# Tuning a nanobody against SdhE

The target is the FAD assembly factor SdhE from Pseudomonadota: MDNQLLLKKILYRSKYRGCKETDFLLGNFFTNHAQDLEQYDLELCEDFLNEDDMMIYDWIVTKDDFPKKYQKIILAIRNFHDINR

The starting binder is a nanobody: QVQLVESGGGLVQAGGSLKVSCAASGRTIDAFQMAWFRQAPGKEREFVSGISIFGSTHYADSVKGRFTISRDNTKNTVSLQMDSLKPEDTAVYYCAADNGRSNTISPPEVYDYWGQGTQVTVSS

The site is a largely helical surface of SdhE, where aromatic and aliphatic residues such as F29, L37, L75 and F80 lie among the charges of D36, K72 and D82. The nanobody meets it with all three CDR loops. Positions are numbered sequentially along each chain, without an antibody numbering scheme.

Every structure and outcome here is computed, with nothing measured in the lab. Each round mutates the best design so far, called the parent, and is judged against it.

1. If N103L goes into the binder, is the complex more or less stable? Prediction: less stable. N103, in CDR3, only grazes the target's N32, yet with leucine there the nanobody cannot be placed reliably on SdhE. Such a light contact does not explain the loss.

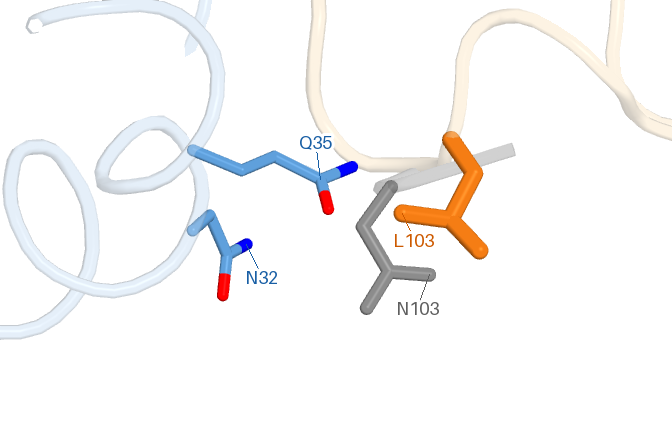
N103L beside target N32 and Q35, with the old side chain in gray, the new one in orange and target residues in blue. These views use one predicted model apiece and draw its polar contacts as dashes; the description keeps to bonds found in a majority of the models.

2. Does S52K weaken or strengthen the association? Prediction: it strengthens it greatly. In CDR2, serine's hydrogen bond to the target's D36 gives way to lysine packing against that residue. The binder's I53 and G55 gain backbone hydrogen bonds to D36, and R101 gains one to N32, although S56 loses its bond to Q39. No salt bridge appears, so the longer side chain may work by seating the loop better around D36. This variant becomes the parent.

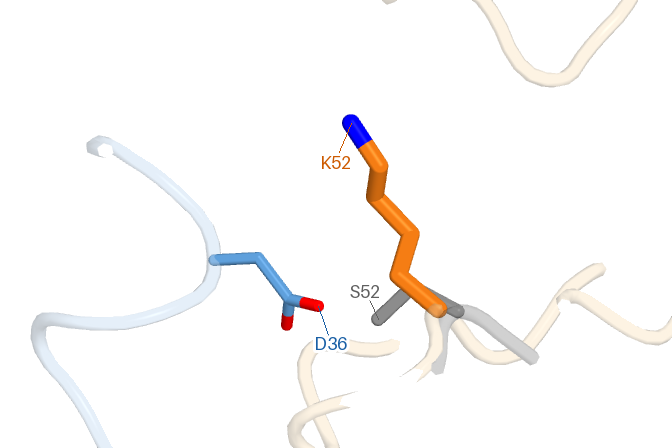
S52K beside target D36.

3. Does binding suffer with R101M? Prediction: yes, it does. This CDR3 arginine forms a salt bridge with the target's D82, hydrogen bonds with N32 and the F80 backbone, and rests against F80. Methionine keeps only the packing, and neighbouring G100 loses its backbone bonds to SdhE's N32 and H33. The cost may come from this wider loosening of the loop.

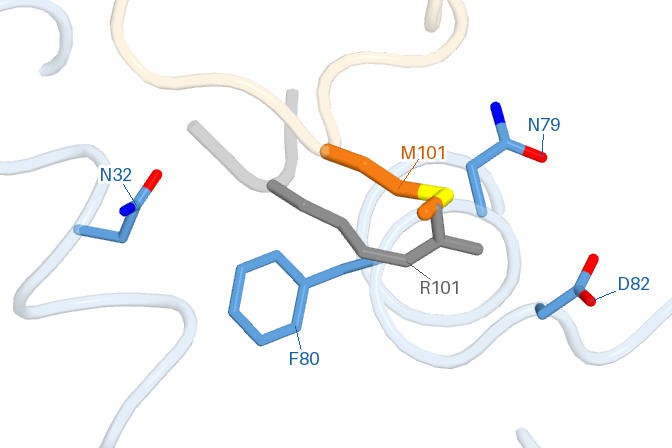
R101M with target N32, N79, F80 and D82.

4. What's the verdict on D30S? Prediction: unfavourable, with weaker binding. D30, in CDR1, meets the target's K72 through a backbone hydrogen bond, packing and a salt bridge. Serine retains just the backbone bond, probably because it is too short to engage the lysine further.

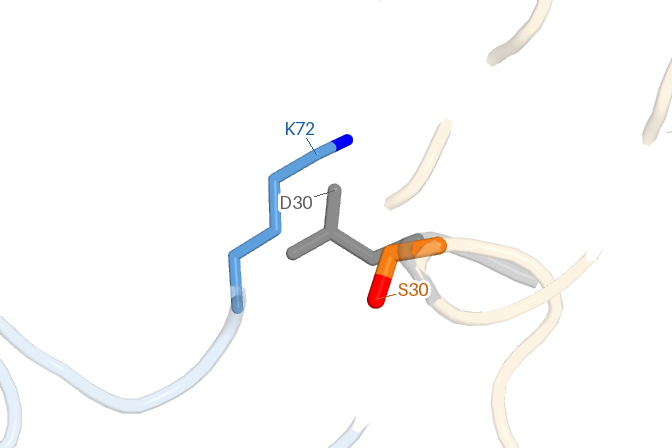
D30S beside target K72.

5. If the binder carries R27S and S56R, does binding get stronger? Prediction: no, it weakens instead. In CDR1, position 27 loses its hydrogen bond to the target's N79. In CDR2, R56 reaches Q35 and Q39 and forms a salt bridge with D36, as does the binder's K52, but I53, F54 and G55 lose their backbone bonds to D36. Charge pairing may be a poor substitute for that backbone grip, though either mutation could be responsible.

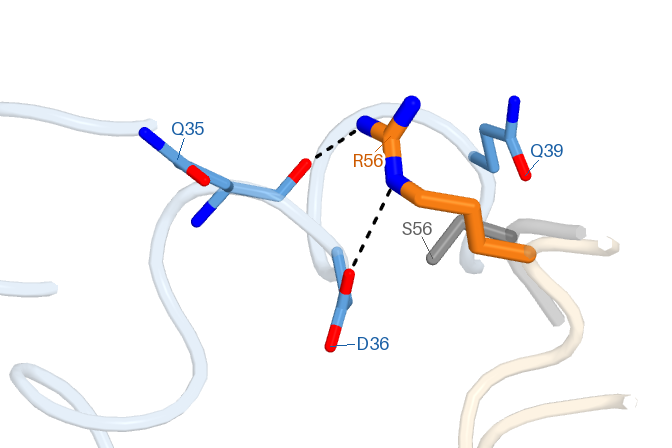
S56R with target Q35, D36 and Q39.

6. Is the complex more or less stable with N103Y? Prediction: much less stable. In this parent, N103 has a backbone hydrogen bond to the target's N32. Tyrosine merely brushes N32, and the binder's G100 and R101 also lose their bonds to it. The bulky ring may disturb how CDR3 sits.

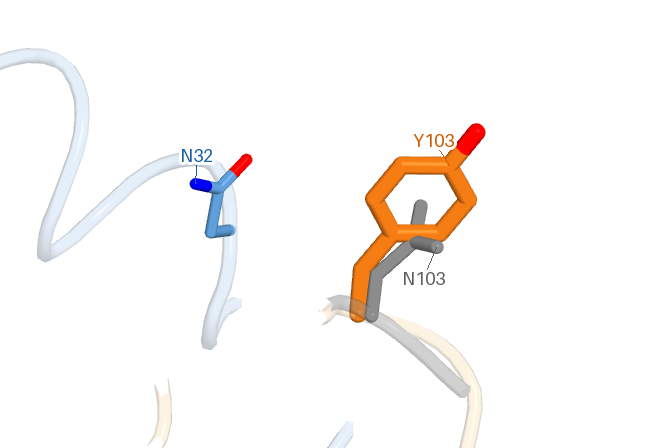
N103Y beside target N32.

7. Do D30M and I53M together weaken or strengthen the association? Prediction: they weaken it. M30 lies against the target's Q71 and K72 but gives up the salt bridge and backbone bond to K72. M53, in CDR2, preserves isoleucine's packing on H33 and A76 and its backbone bonds to D36 and K72. The binder's G100 lets go of N32. Position 30 is the likelier cause, but the pairing leaves that open.

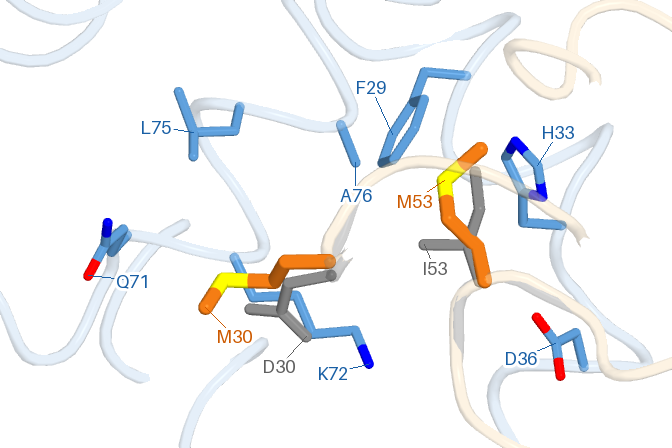
I53M and D30M among target F29, H33, D36, Q71, K72, L75 and A76.

8. Does binding suffer with D30V and F54L? Prediction: yes, severely. In the parent, the CDR2 residue F54 nestles among the target's F29, H33, D36, L37, Y40 and K72. Leucine is smaller and lacks the flat ring, while valine at 30 cannot pair with K72's charge. No dependable binding pose emerges, and the damage cannot be divided between the mutations.

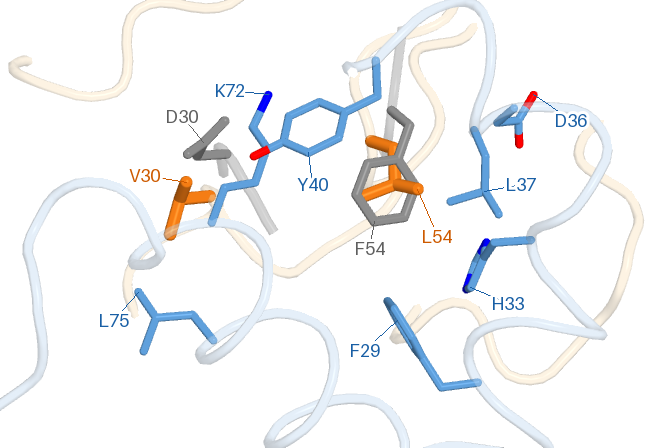
F54L and D30V among target F29, H33, D36, L37, Y40 and K72.

9. What's the verdict on F54L with R101K? Prediction: very unfavourable, with far weaker binding. The nanobody's placement is again uncertain, so there are no new contacts to read. Lysine keeps the positive charge that faced the target's D82, which casts suspicion on the missing F54 ring without isolating it.

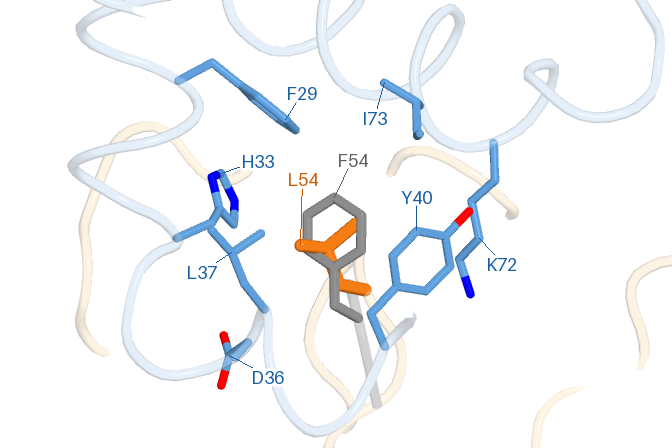
F54L with target F29, H33, L37, Y40, K72 and I73.

10. Does binding get stronger with D30Y and S56H? Prediction: no, it gets weaker. Y30 packs against the target's Q71 and K72 and keeps the backbone bond, but has no salt bridge. H56 adds packing on Q39 while losing serine's side-chain hydrogen bond to D36, and the binder's R101 comes away from F80. The added bulk apparently fails to repay the lost polar contacts.

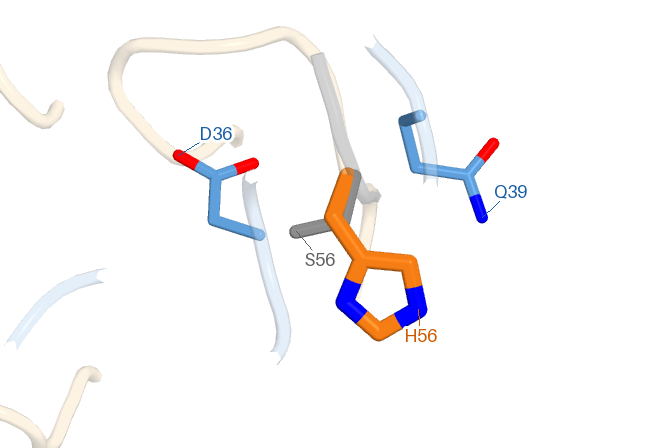
S56H beside target D36 and Q39.

11. If A31S and F54Q go in, is the complex more or less stable? Prediction: far less stable. In the parent, A31 of CDR1 sits against the target's L75 and A76, with a backbone bond to N79. Both mutations put polar groups where nonpolar side chains were packed, plausibly shedding water at a cost with little in return. The variant has no convincing pose.

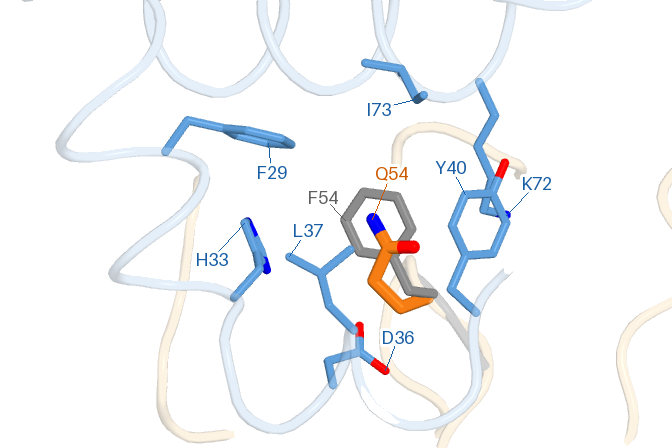
F54Q, laid onto the parent's pose, among target F29, H33, L37, Y40 and K72.

12. Does R101D weaken or strengthen the association? Prediction: it does neither. Aspartate drops arginine's contacts and brings a like charge near the target's D82, and the binder's G100 loses its bond to N32. Gains elsewhere may compensate: D30 hydrogen bonds to Q71, N103 bonds to N32, and I53 packs against K72. The D82 salt bridge therefore looks dispensable, and its loss alone cannot explain round 3. The parent keeps R101.

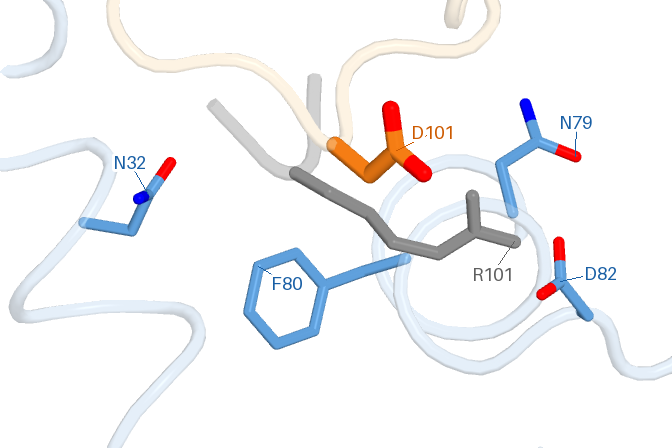
R101D with target N32, N79, F80 and D82.

13. Does binding suffer with K52F? Prediction: no, it holds steady. Phenylalanine leans on the target's D36 as lysine does, although the binder's R101 loses hydrogen bonds to N32 and the F80 backbone. This suggests that size matters more than charge at 52. With no gain, lysine stays.

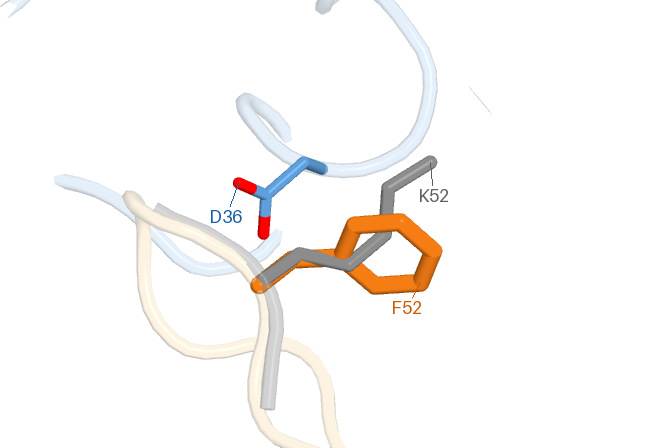
K52F beside target D36.

14. What's the verdict on T57I with D112E? Prediction: favourable, and binding improves. T57, in CDR2, skims the target's Q39, whereas isoleucine has no lasting contact. Position 112, in CDR3, has none before or after. The binder's S56 regains its hydrogen bond to Q39, and R101 loses its bond to N32. The benefit may be indirect, as the contacts do not clearly account for it. Both mutations pass into the new parent.

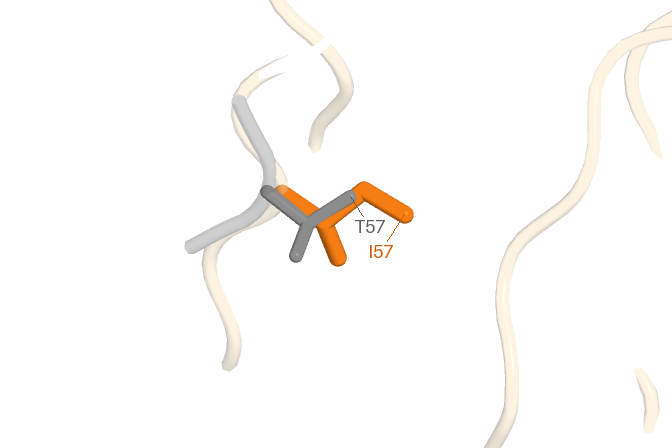
T57I, with no target residue near enough to draw.

15. Does binding get stronger with D30N? Prediction: no, it stays about the same. Asparagine keeps the packing and backbone bond to the target's K72 and replaces the salt bridge with a hydrogen bond, while the binder's I53 slips off A76. Set beside D30S, this suggests that a polar group able to reach K72 is enough. D30 is retained.

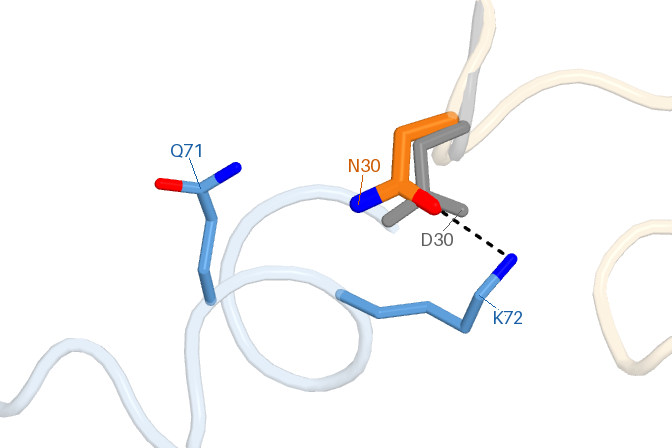
D30N beside target Q71 and K72.

16. Is the complex more or less stable with G55A? Prediction: much less stable. The CDR2 backbone bonds to the target's D36 vanish at 53, 54 and 55, and I53 leaves A76, despite a new salt bridge from the binder's K52 to D36. Glycine can adopt backbone angles that alanine resists, so even an added methyl group may reshape this turn.

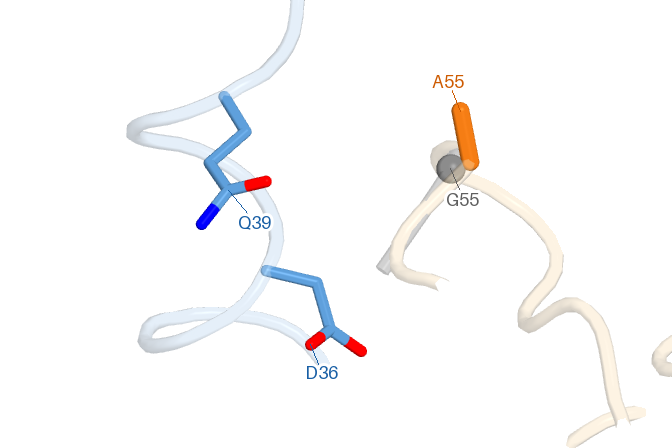
G55A with target D36 and Q39.

17. Does N103L weaken or strengthen the association in the current parent? Prediction: it does neither. Leucine packs against the target's N32, which asparagine hardly reaches, while the binder's G100 loses its backbone bond to N32. The mutation is not kept. It was costly in round 1, so its effect seems to depend on the rest of the binder.

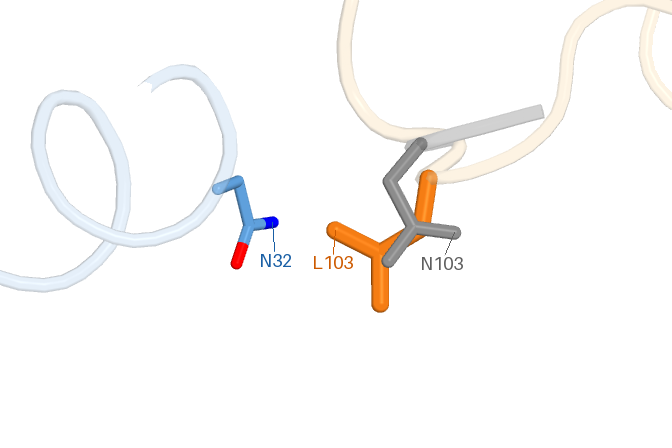
N103L in the current parent, beside target N32.

The best design carries S52K, T57I and D112E: QVQLVESGGGLVQAGGSLKVSCAASGRTIDAFQMAWFRQAPGKEREFVSGIKIFGSIHYADSVKGRFTISRDNTKNTVSLQMDSLKPEDTAVYYCAADNGRSNTISPPEVYEYWGQGTQVTVSS

Its predicted binding is far better than that of the start, though the modelled interface is only moderately confident.

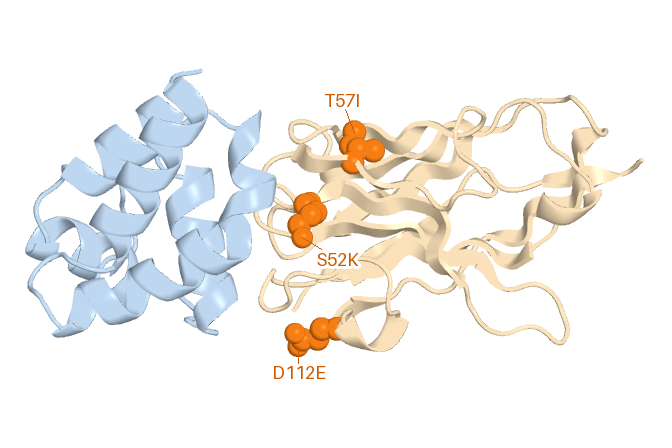
The final complex, with the target in pale blue, the binder in pale orange and side chains that differ from the start as orange spheres.

So what does SdhE want? Above all, the predictions favor a CDR2 whose backbone wraps around the target's D36, with a large side chain such as lysine or phenylalanine at 52 and glycine at 55. They also favor keeping the small, hydrogen-bonding S56 and the F54 ring in its largely hydrophobic pocket, although both were only replaced alongside other mutations. I57 and E112 help as a pair, for unclear reasons.

In CDR1, the predictions favor aspartate or asparagine at 30 to engage the target's K72, with A31 left against L75 and A76. CDR3 contributes G100's backbone bonds to N32 and H33, and seems to tolerate either charge at 101. The changes to avoid are serine at 30, methionine at 101, tyrosine at 103, and anything that breaks the backbone grip on D36, even in exchange for a salt bridge.